Reading the interface of a nanobody against a Sulfolobaceae protein

The starting design is a 124-residue nanobody that sets its three binding loops, CDR1, CDR2 and CDR3, against a thiamine-binding protein domain-containing protein from Sulfolobaceae. All structures and binding changes here are computed predictions, not laboratory measurements.

The target sequence, possibly one domain of the protein, is: MSSSYTTQKFFAIGKIDTLDVPEEVTLTGDHRHISGAVDEAIDRLKEFLRREGMKGKFTARIEVFVKDEENSNLVESIKTRISI

The starting nanobody is: QVQLVESGGGLVQAGGSLRLSCAASERISSRWAMGWFRQAPGKEREFVAAILGNGVRTDYADSVKGRFTISRDNNKNTISLQMNSLKPEDTAVYYCAAAGEGIFSRREKYYNHWGQGTQVTVSS

The predicted pose of the binder on its target:
Amino acid sequence: MSSSYTTQKFFAIGKIDTLDVPEEVTLTGDHRHISGAVDEAIDRLKEFLRREGMKGKFTARIEVFVKDEENSNLVESIKTRISI
Amino acid sequence: QVQLVESGGGLVQAGGSLRLSCAASERISSRWAMGWFRQAPGKEREFVAAILGNGVRTDYADSVKGRFTISRDNNKNTISLQMNSLKPEDTAVYYCAAAGEGIFSRREKYYNHWGQGTQVTVSS
């Protein structure tokens, strides 16, 4: 990575892989690290699931993007388990 | 509270084009999903198009895919809907909508902010 941490921004989009759940819950906060974007995406997906009254274990897919001038490029795609 | 105001509706001949705009009264976070719905007389309101954040995701109803393009300019707090190759079946009141929790969906229940609508009429 040739970019400075002070100029590099990451954000993530999260999705629950189940029937009848919206395709994704956006996370558009800027983070200096991929892990921060992932953590916020998980938190937002948990909050969404609680609001929908869902309980149990779910598979989430989280895509992390980096802002590069006027473009956003996918840099990470993660599958993880979420428990509510 | 965010208010949404649509503009750009009108009467157009079939095959023509219109561009709808939606202005927000306040800065809208890039995490919000925004979109367009439409309602023809005697029909339920239906999804047209949606855009997420800084434009990384878009979705379109099958009936408009390839003809309509949604775009978003966060600097101007606006979204737009470019409607090409218009058909009489596109005649409806078009509503701008926003989902403040950033849920990206075709289902209107997730949109908690709505404009008052702008009429689009396509003559044959």

Numbering runs sequentially along each chain and follows no antibody scheme. In CDR1, Arg31 rests on target Leu27 and Thr28 and forms a salt bridge with target Glu40, close to the like charge of target Arg44. CDR2 covers the target's strands: Leu52, Val56 and Arg57 all touch target Ile13, Val56 also meets target Phe11, and Arg57 pairs with target Glu24 and Glu63.

In CDR3, Phe104 lies against Glu24 in a target loop, joined to it by a backbone hydrogen bond. On the target's helical surface, binder Ile103 and Tyr110 touch Phe48, while binder Glu101 and Lys109 pair with Arg51 and Glu52, respectively. Each new design is built on and compared with the best so far, called the template.

The first design changes Ala99 to Asn in CDR3, where the alanine has no lasting contact with the target. Computed binding goes up, and Asn99 enters the template. The asparagine makes no lasting contact either. Elsewhere, binder Asn54 gains target Phe11 and binder Arg31 loses its salt bridge. The contacts do not explain the gain, though an effect on loop shape is possible.

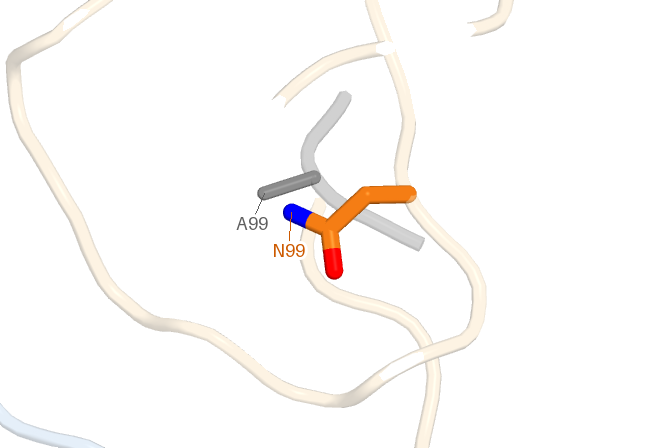
Ala99 to Asn, with the old side chain gray and the new one orange; target residues, blue in close-ups, are too distant to appear here. Only one of the repeated predictions is pictured each time, with dashes for its possible hydrogen bonds; a bond that most other predictions lack is treated as absent in the text.

Next comes Ile103 to Leu, at a CDR3 residue that now only grazes target Glu24, Phe48 and Arg51. Predicted binding is about the same, so the template keeps isoleucine. Leucine settles against target Phe48, and the backbone hydrogen bond of binder Phe104 moves from target Glu24 to Val25. These similar side chains seem to rearrange contacts without a net benefit.

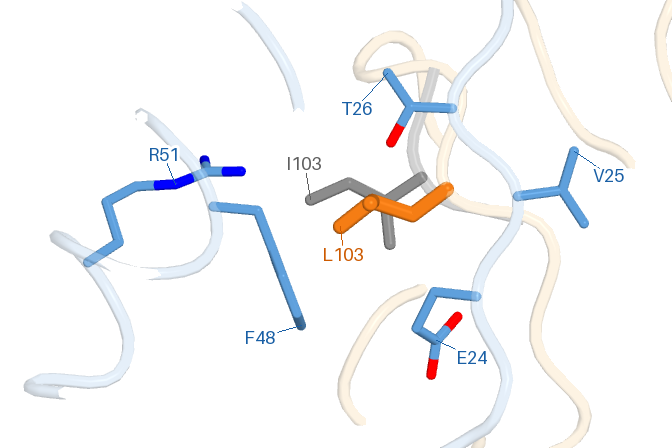
Ile103 to Leu, with target Glu24, Val25, Thr26, Phe48 and Arg51.

Phe104 to Met replaces the CDR3 residue that lies on target Glu24 and bonds to its backbone. Predicted binding is stronger, and Met104 is carried forward. Both its packing and its backbone bond go to target Val25. The previous design made that shift without gaining, so the benefit may lie in how a flexible, nonpolar methionine fits there compared with a rigid ring.

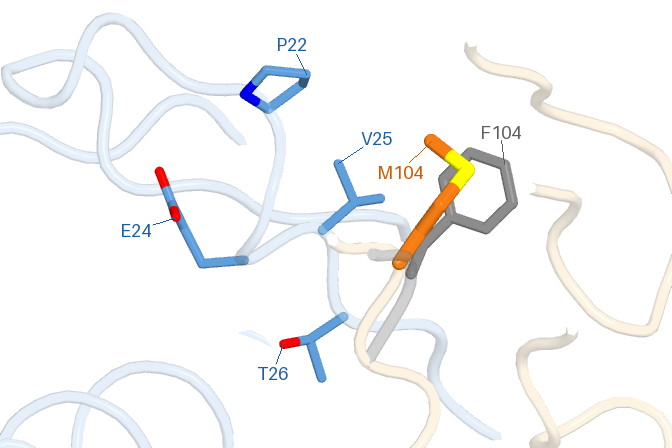
Phe104 to Met beside target Pro22, Glu24, Val25 and Thr26.

One design combines Arg31 to Val in CDR1 with Leu52 to Tyr and Asn54 to Gly in CDR2. In the template, Arg31 touches target Arg44, Leu52 touches target Ile13 and Val25, and Asn54 touches target Leu27. Computed binding goes down, and none is kept. Val31 meets target Thr28, Tyr52 keeps target Ile13 but trades Val25 for Thr26 and Leu27, and Gly54 has no steady partner. Poorer CDR2 packing is plausible, but no single substitution can be blamed.

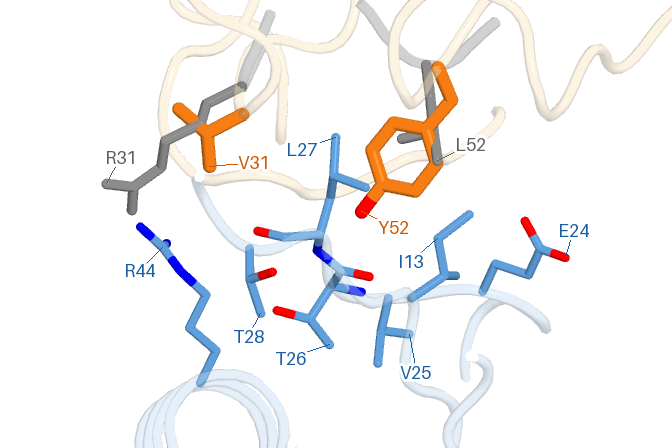
Arg31 to Val and Leu52 to Tyr, with target Ile13, Glu24 through Thr28, and Arg44.

Leu52 to Glu comes together with Gly102 to Asn and Ser105 to Ala in CDR3. Leu52 sits on target Ile13 and Val25, Gly102 skims target Val25 through Leu27, and Ser105 hydrogen-bonds to target Glu23. Predicted binding is far weaker, and the template stands. This design cannot be placed reliably on the target, so there are no new contacts to read. A carboxylate on a nonpolar patch is a reasonable suspect, though its effect is not isolated.

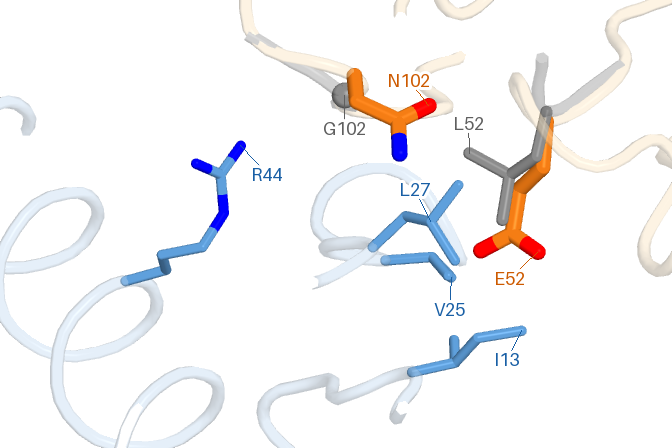
Leu52 to Glu and Gly102 to Asn, laid onto the template's pose near target Ile13, Val25, Leu27 and Arg44.

In CDR2, Arg57 to Phe changes a residue that leans on target Ile13 and pairs with target Glu63. Computed binding goes down, so arginine stays. The ring touches target Ile13 and Phe65, but the salt bridge is gone, and binder Leu52 and Val56 both lose target Ile13. Aromatic packing apparently does not repay those losses.

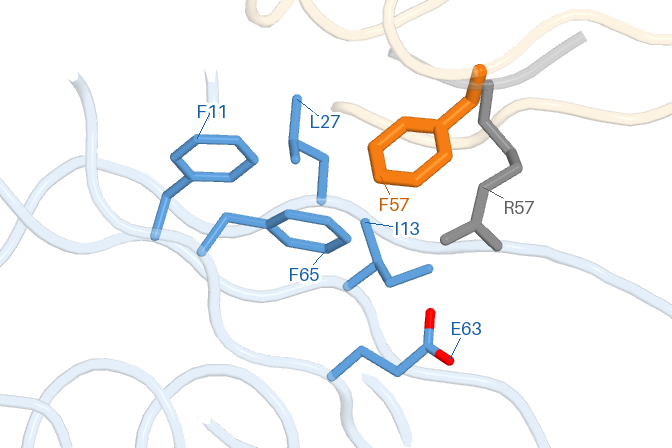
Arg57 to Phe among target Phe11, Ile13, Leu27, Glu63 and Phe65.

Arg107 to Lys alters the CDR3 residue that forms a salt bridge with target Glu23. Predicted binding is essentially unchanged, and the template retains Arg107. Lysine only brushes target Glu24, while binder Ser105 gains a hydrogen bond to that glutamate. Either the original bridge contributes little or the new bond offsets its loss.

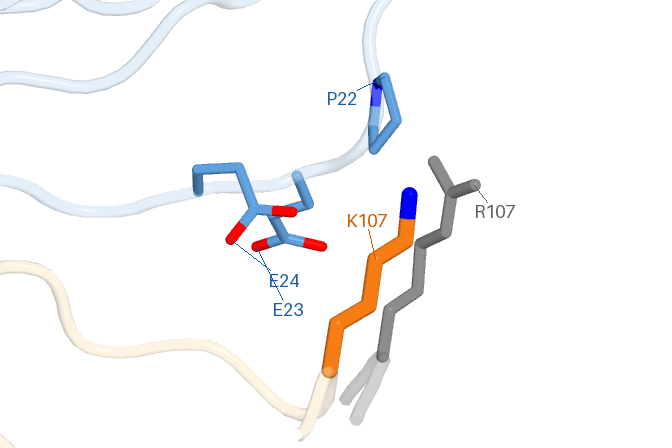
Arg107 to Lys, with target Pro22, Glu23 and Glu24.

Gly102 to Leu adds a side chain where CDR3 passes lightly over target Val25, Thr26 and Leu27. The result is weaker predicted binding, and glycine remains. Leu102 makes a backbone hydrogen bond with target Leu27 and touches target Arg44, so the contacts alone do not explain the decline. A bulky nonpolar group may be poorly suited to a spot beside a charged residue.

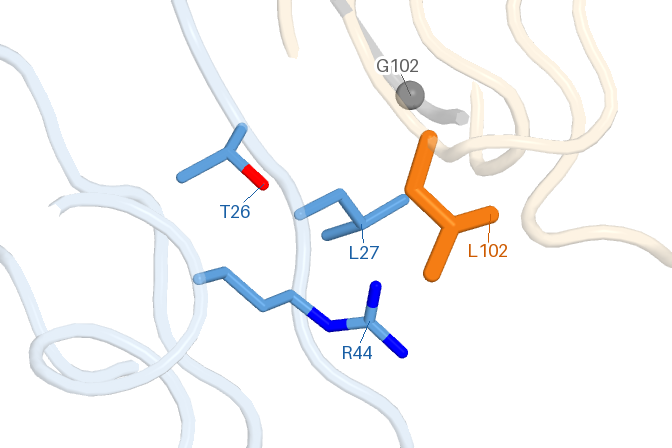
Gly102 to Leu near target Thr26, Leu27 and Arg44.

Lys109 to Ala shortens the CDR3 side chain that pairs with Glu52 on the target's helix. Computed binding goes down, and the substitution is dropped. Alanine has no steady contact, and binder Tyr110 also stops packing against target Glu52. Binder Ser105 and Arg107 gain contacts on the target loop, but these seem not to compensate for the looser hold on the helix.

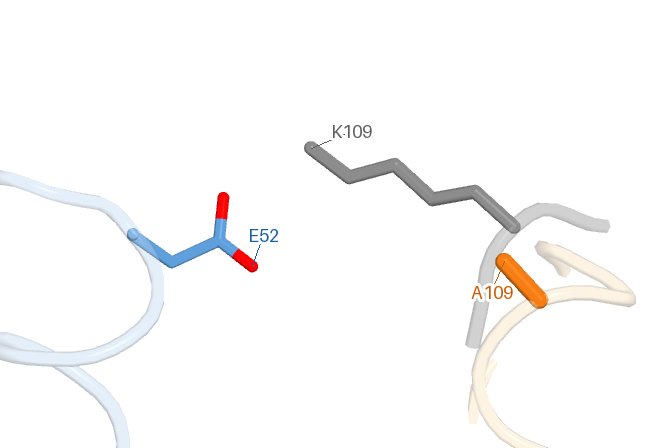
Lys109 to Ala, with target Glu52.

Another design joins Leu52 to Asn, Asp59 to Glu and Tyr110 to Gly. Leu52 covers target Ile13 and Val25, Asp59 in CDR2 has no regular partner, and Tyr110 rests on target Phe48 and Glu52, hydrogen-bonding to the latter. Computed binding goes down sharply, and all three are discarded. No dependable model of the complex emerges. Losing the leucine's nonpolar surface or the tyrosine's whole side chain could each be costly, but their effects cannot be separated.

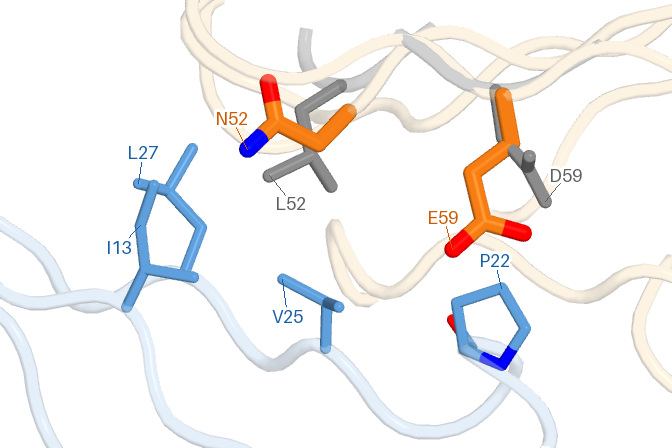
Leu52 to Asn and Asp59 to Glu, laid onto the template's pose near target Ile13, Pro22, Val25 and Leu27.

Ser105 to Asp replaces the small CDR3 residue that touches and hydrogen-bonds to target Glu23. Predicted binding is weaker, leaving serine in place. Aspartate loses that bond and sits near the negative charge of target Glu24. Repulsion from this acidic loop is the likely cause, since a serine hydroxyl can donate a hydrogen bond to glutamate and a charged aspartate side chain cannot.

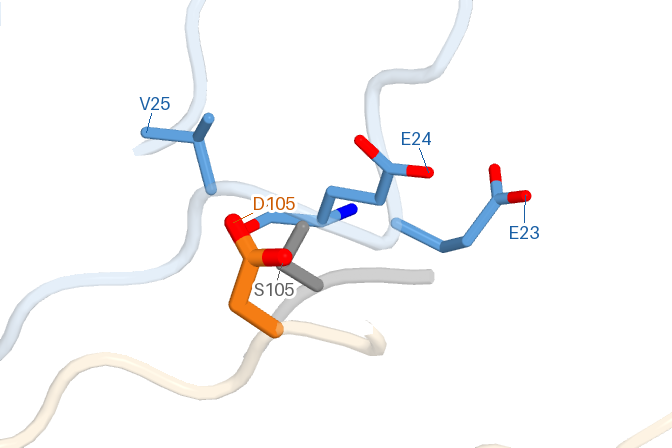
Ser105 to Asp beside target Glu23, Glu24 and Val25.

Arg57 to Trp returns to the CDR2 contact with target Ile13 and Glu63. Computed binding goes down, and the template is unchanged. Tryptophan spreads over target Ile13, Lys15 and Val25, while binder Leu52 loses target Ile13 and binder Tyr110 loses its packing on target Glu52. As with phenylalanine, the ring gives up the salt bridge and seems to unsettle its neighbors.

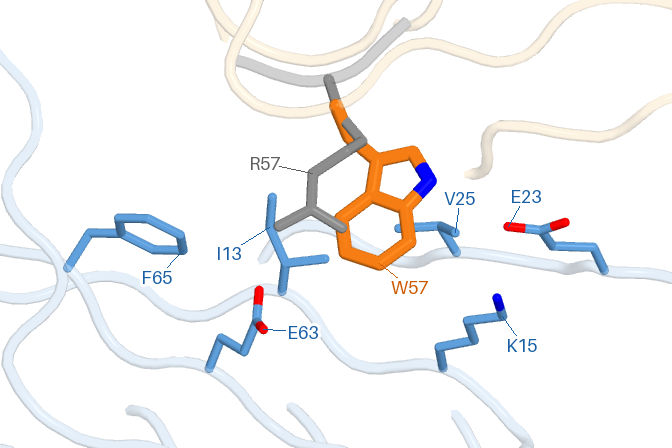
Arg57 to Trp, with target Ile13, Lys15, Val25, Glu63 and Phe65.

Next door, Val56 to Trp enlarges a side chain that now rests on target Ile13 and Phe65. Predicted binding is weaker, so valine is retained. Tryptophan contacts target Phe11 and Ser72 instead. It is probably too large for the valine's place on the strands, and its new partners appear to be a poor exchange.

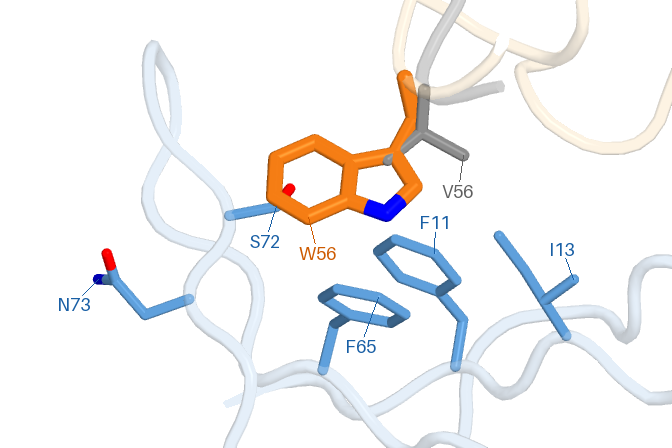
Val56 to Trp among target Phe11, Ile13, Phe65, Ser72 and Asn73.

Tyr110 to Arg replaces the CDR3 ring that lies on target Phe48 and hydrogen-bonds to target Glu52. Computed binding goes up, and this design becomes the template. Arg110 forms salt bridges with target Glu24 and Glu52, despite the nearby positive charge of target Arg51. Binder Arg107 also pairs with target Glu52, while binder Glu101 and Lys109 lose their bridges. A long, positive side chain seems well suited to the space between the acidic groups of loop and helix.

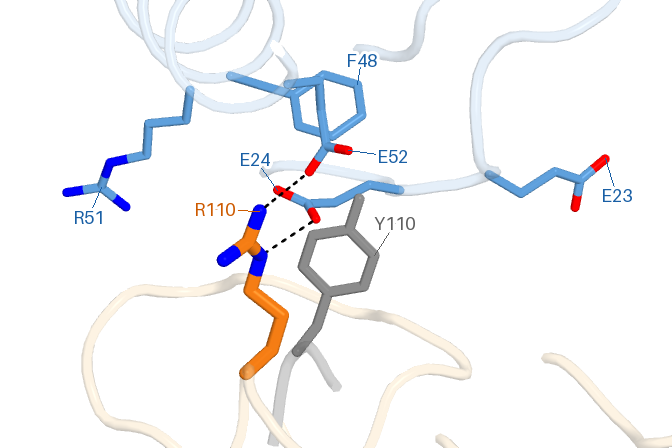
Tyr110 to Arg, with target Glu23, Glu24, Phe48, Arg51 and Glu52.

Asn54 to Arg, Val56 to Ile and Gly102 to Asn arrive together. In the current template, Asn54 touches target Phe11 and Leu27, Val56 touches target Phe11 and Phe65, and Gly102 has a backbone bond with target Leu27. Predicted binding is stronger, and all three are carried forward. Arg54 has no steady contact, Ile56 keeps both aromatic partners, and Asn102 adds packing on target Leu27 to the backbone bond. Binder Arg31 also gains a salt bridge with target Asp30.

Closer packing may help, but the credit belongs to the set. Asn102 also appeared with Glu52 and Ala105 in an earlier binder whose predicted binding was far weaker, which shows how little a combined result says about one member.

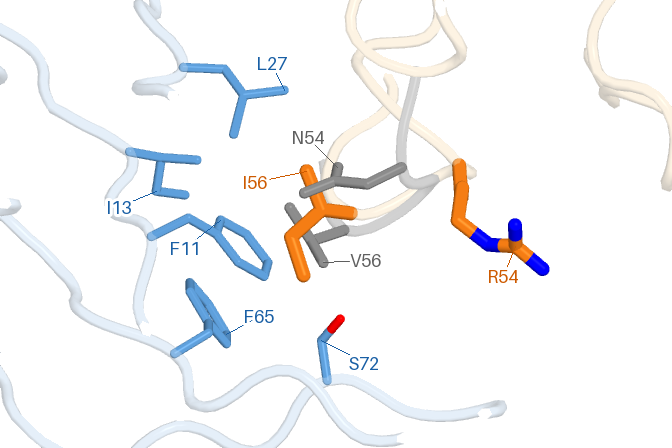
Val56 to Ile and Asn54 to Arg, with target Phe11, Ile13, Leu27, Phe65 and Ser72.

Arg110 to His changes a residue that now lies against target Glu24 and forms a salt bridge with it. Computed binding goes down steeply, and arginine stays. Histidine touches target Phe48 and hydrogen-bonds to target Glu52, much as tyrosine did. Shorter and mostly uncharged, it probably cannot replace the charge pairing with target Glu24.

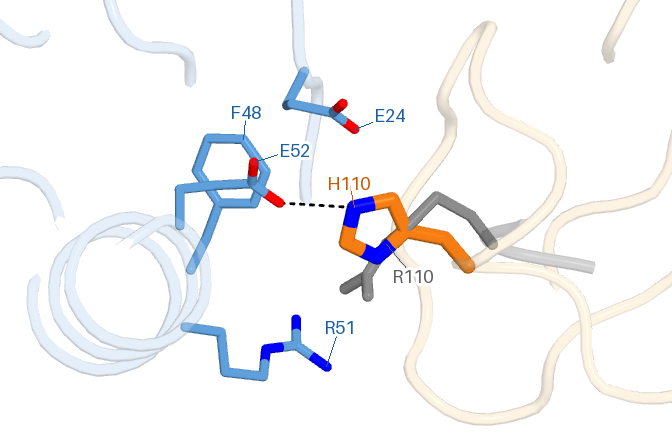
Arg110 to His near target Glu24, Phe48, Arg51 and Glu52.

Arg110 to Tyr puts the starting residue back in place of the same partner of target Glu24. Predicted binding is much weaker, so the template holds. Tyrosine touches target Glu24, Phe48 and Arg51 and hydrogen-bonds to target Glu52, which suggests that contact without positive charge is not enough. The loss is larger than the earlier gain from the opposite substitution, so the intervening changes may have increased the reliance on arginine.

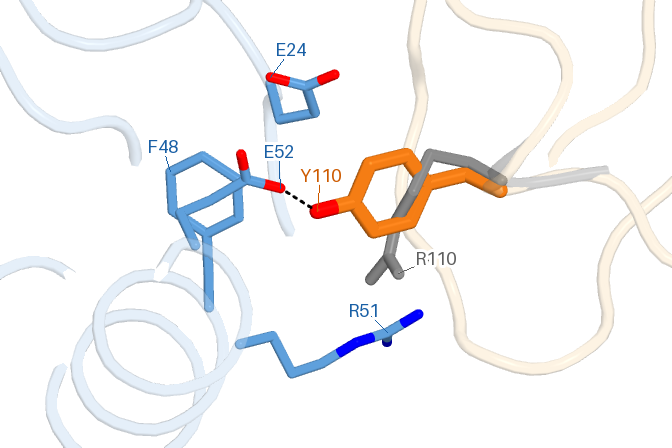
Arg110 to Tyr near target Glu24, Phe48, Arg51 and Glu52.

Arg57 to Glu reverses the charge of the CDR2 residue that rests on target Ile13 and pairs with target Glu63. Computed binding goes down by a wide margin, and the substitution is not kept. Glutamate still touches target Ile13 but now faces a like charge in target Glu63. With that packing preserved, the switch from attraction to repulsion is the likely cause.

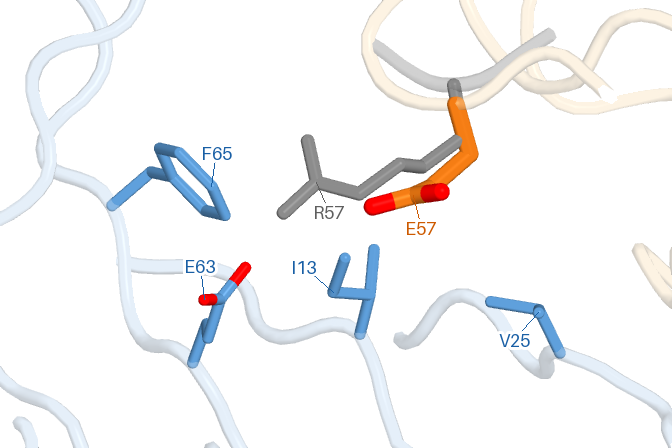
Arg57 to Glu, with target Ile13, Val25, Glu63 and Phe65.

The best design overall carries Asn54 to Arg, Val56 to Ile, Ala99 to Asn, Gly102 to Asn, Phe104 to Met and Tyr110 to Arg. Its predicted binding is far stronger than the starting design's, and its interface is modelled with confidence.

Its sequence is: QVQLVESGGGLVQAGGSLRLSCAASERISSRWAMGWFRQAPGKEREFVAAILGRGIRTDYADSVKGRFTISRDNNKNTISLQMNSLKPEDTAVYYCAANGENIMSRREKRYNHWGQGTQVTVSS

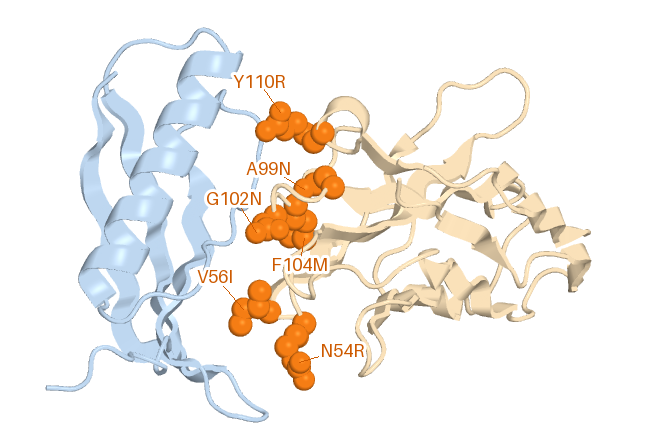
The final complex, with the target pale blue, the binder pale orange and the side chains that differ from the start as orange spheres.

Against this target, the predictions favor a CDR3 that follows the target loop backbone to backbone, with Met104 on target Val25 and Asn102 on target Leu27. Around that stretch they favor positive charges and hydrogen-bond donors: above all Arg110 at target Glu24, supported by Ser105 at the same glutamate, Lys109 at target Glu52, and Arg107 reaching both. Binder positions 103 and 107 tolerate the conservative substitutions tried, and Asn99 helps without a steady contact.

In CDR2, the predictions favor Arg57 opposite target Glu63 and medium-sized nonpolar side chains nearby, with Leu52 on target Val25 and Leu27 and Ile56 on target Phe11 and Phe65. They disfavor acidic residues at binder positions 57 and 105, aromatic rings at 57 and 110, tryptophan at 56, leucine at 102 and alanine at 109. Polar replacements for Leu52 also look unfavorable, though that evidence comes only from designs with several substitutions.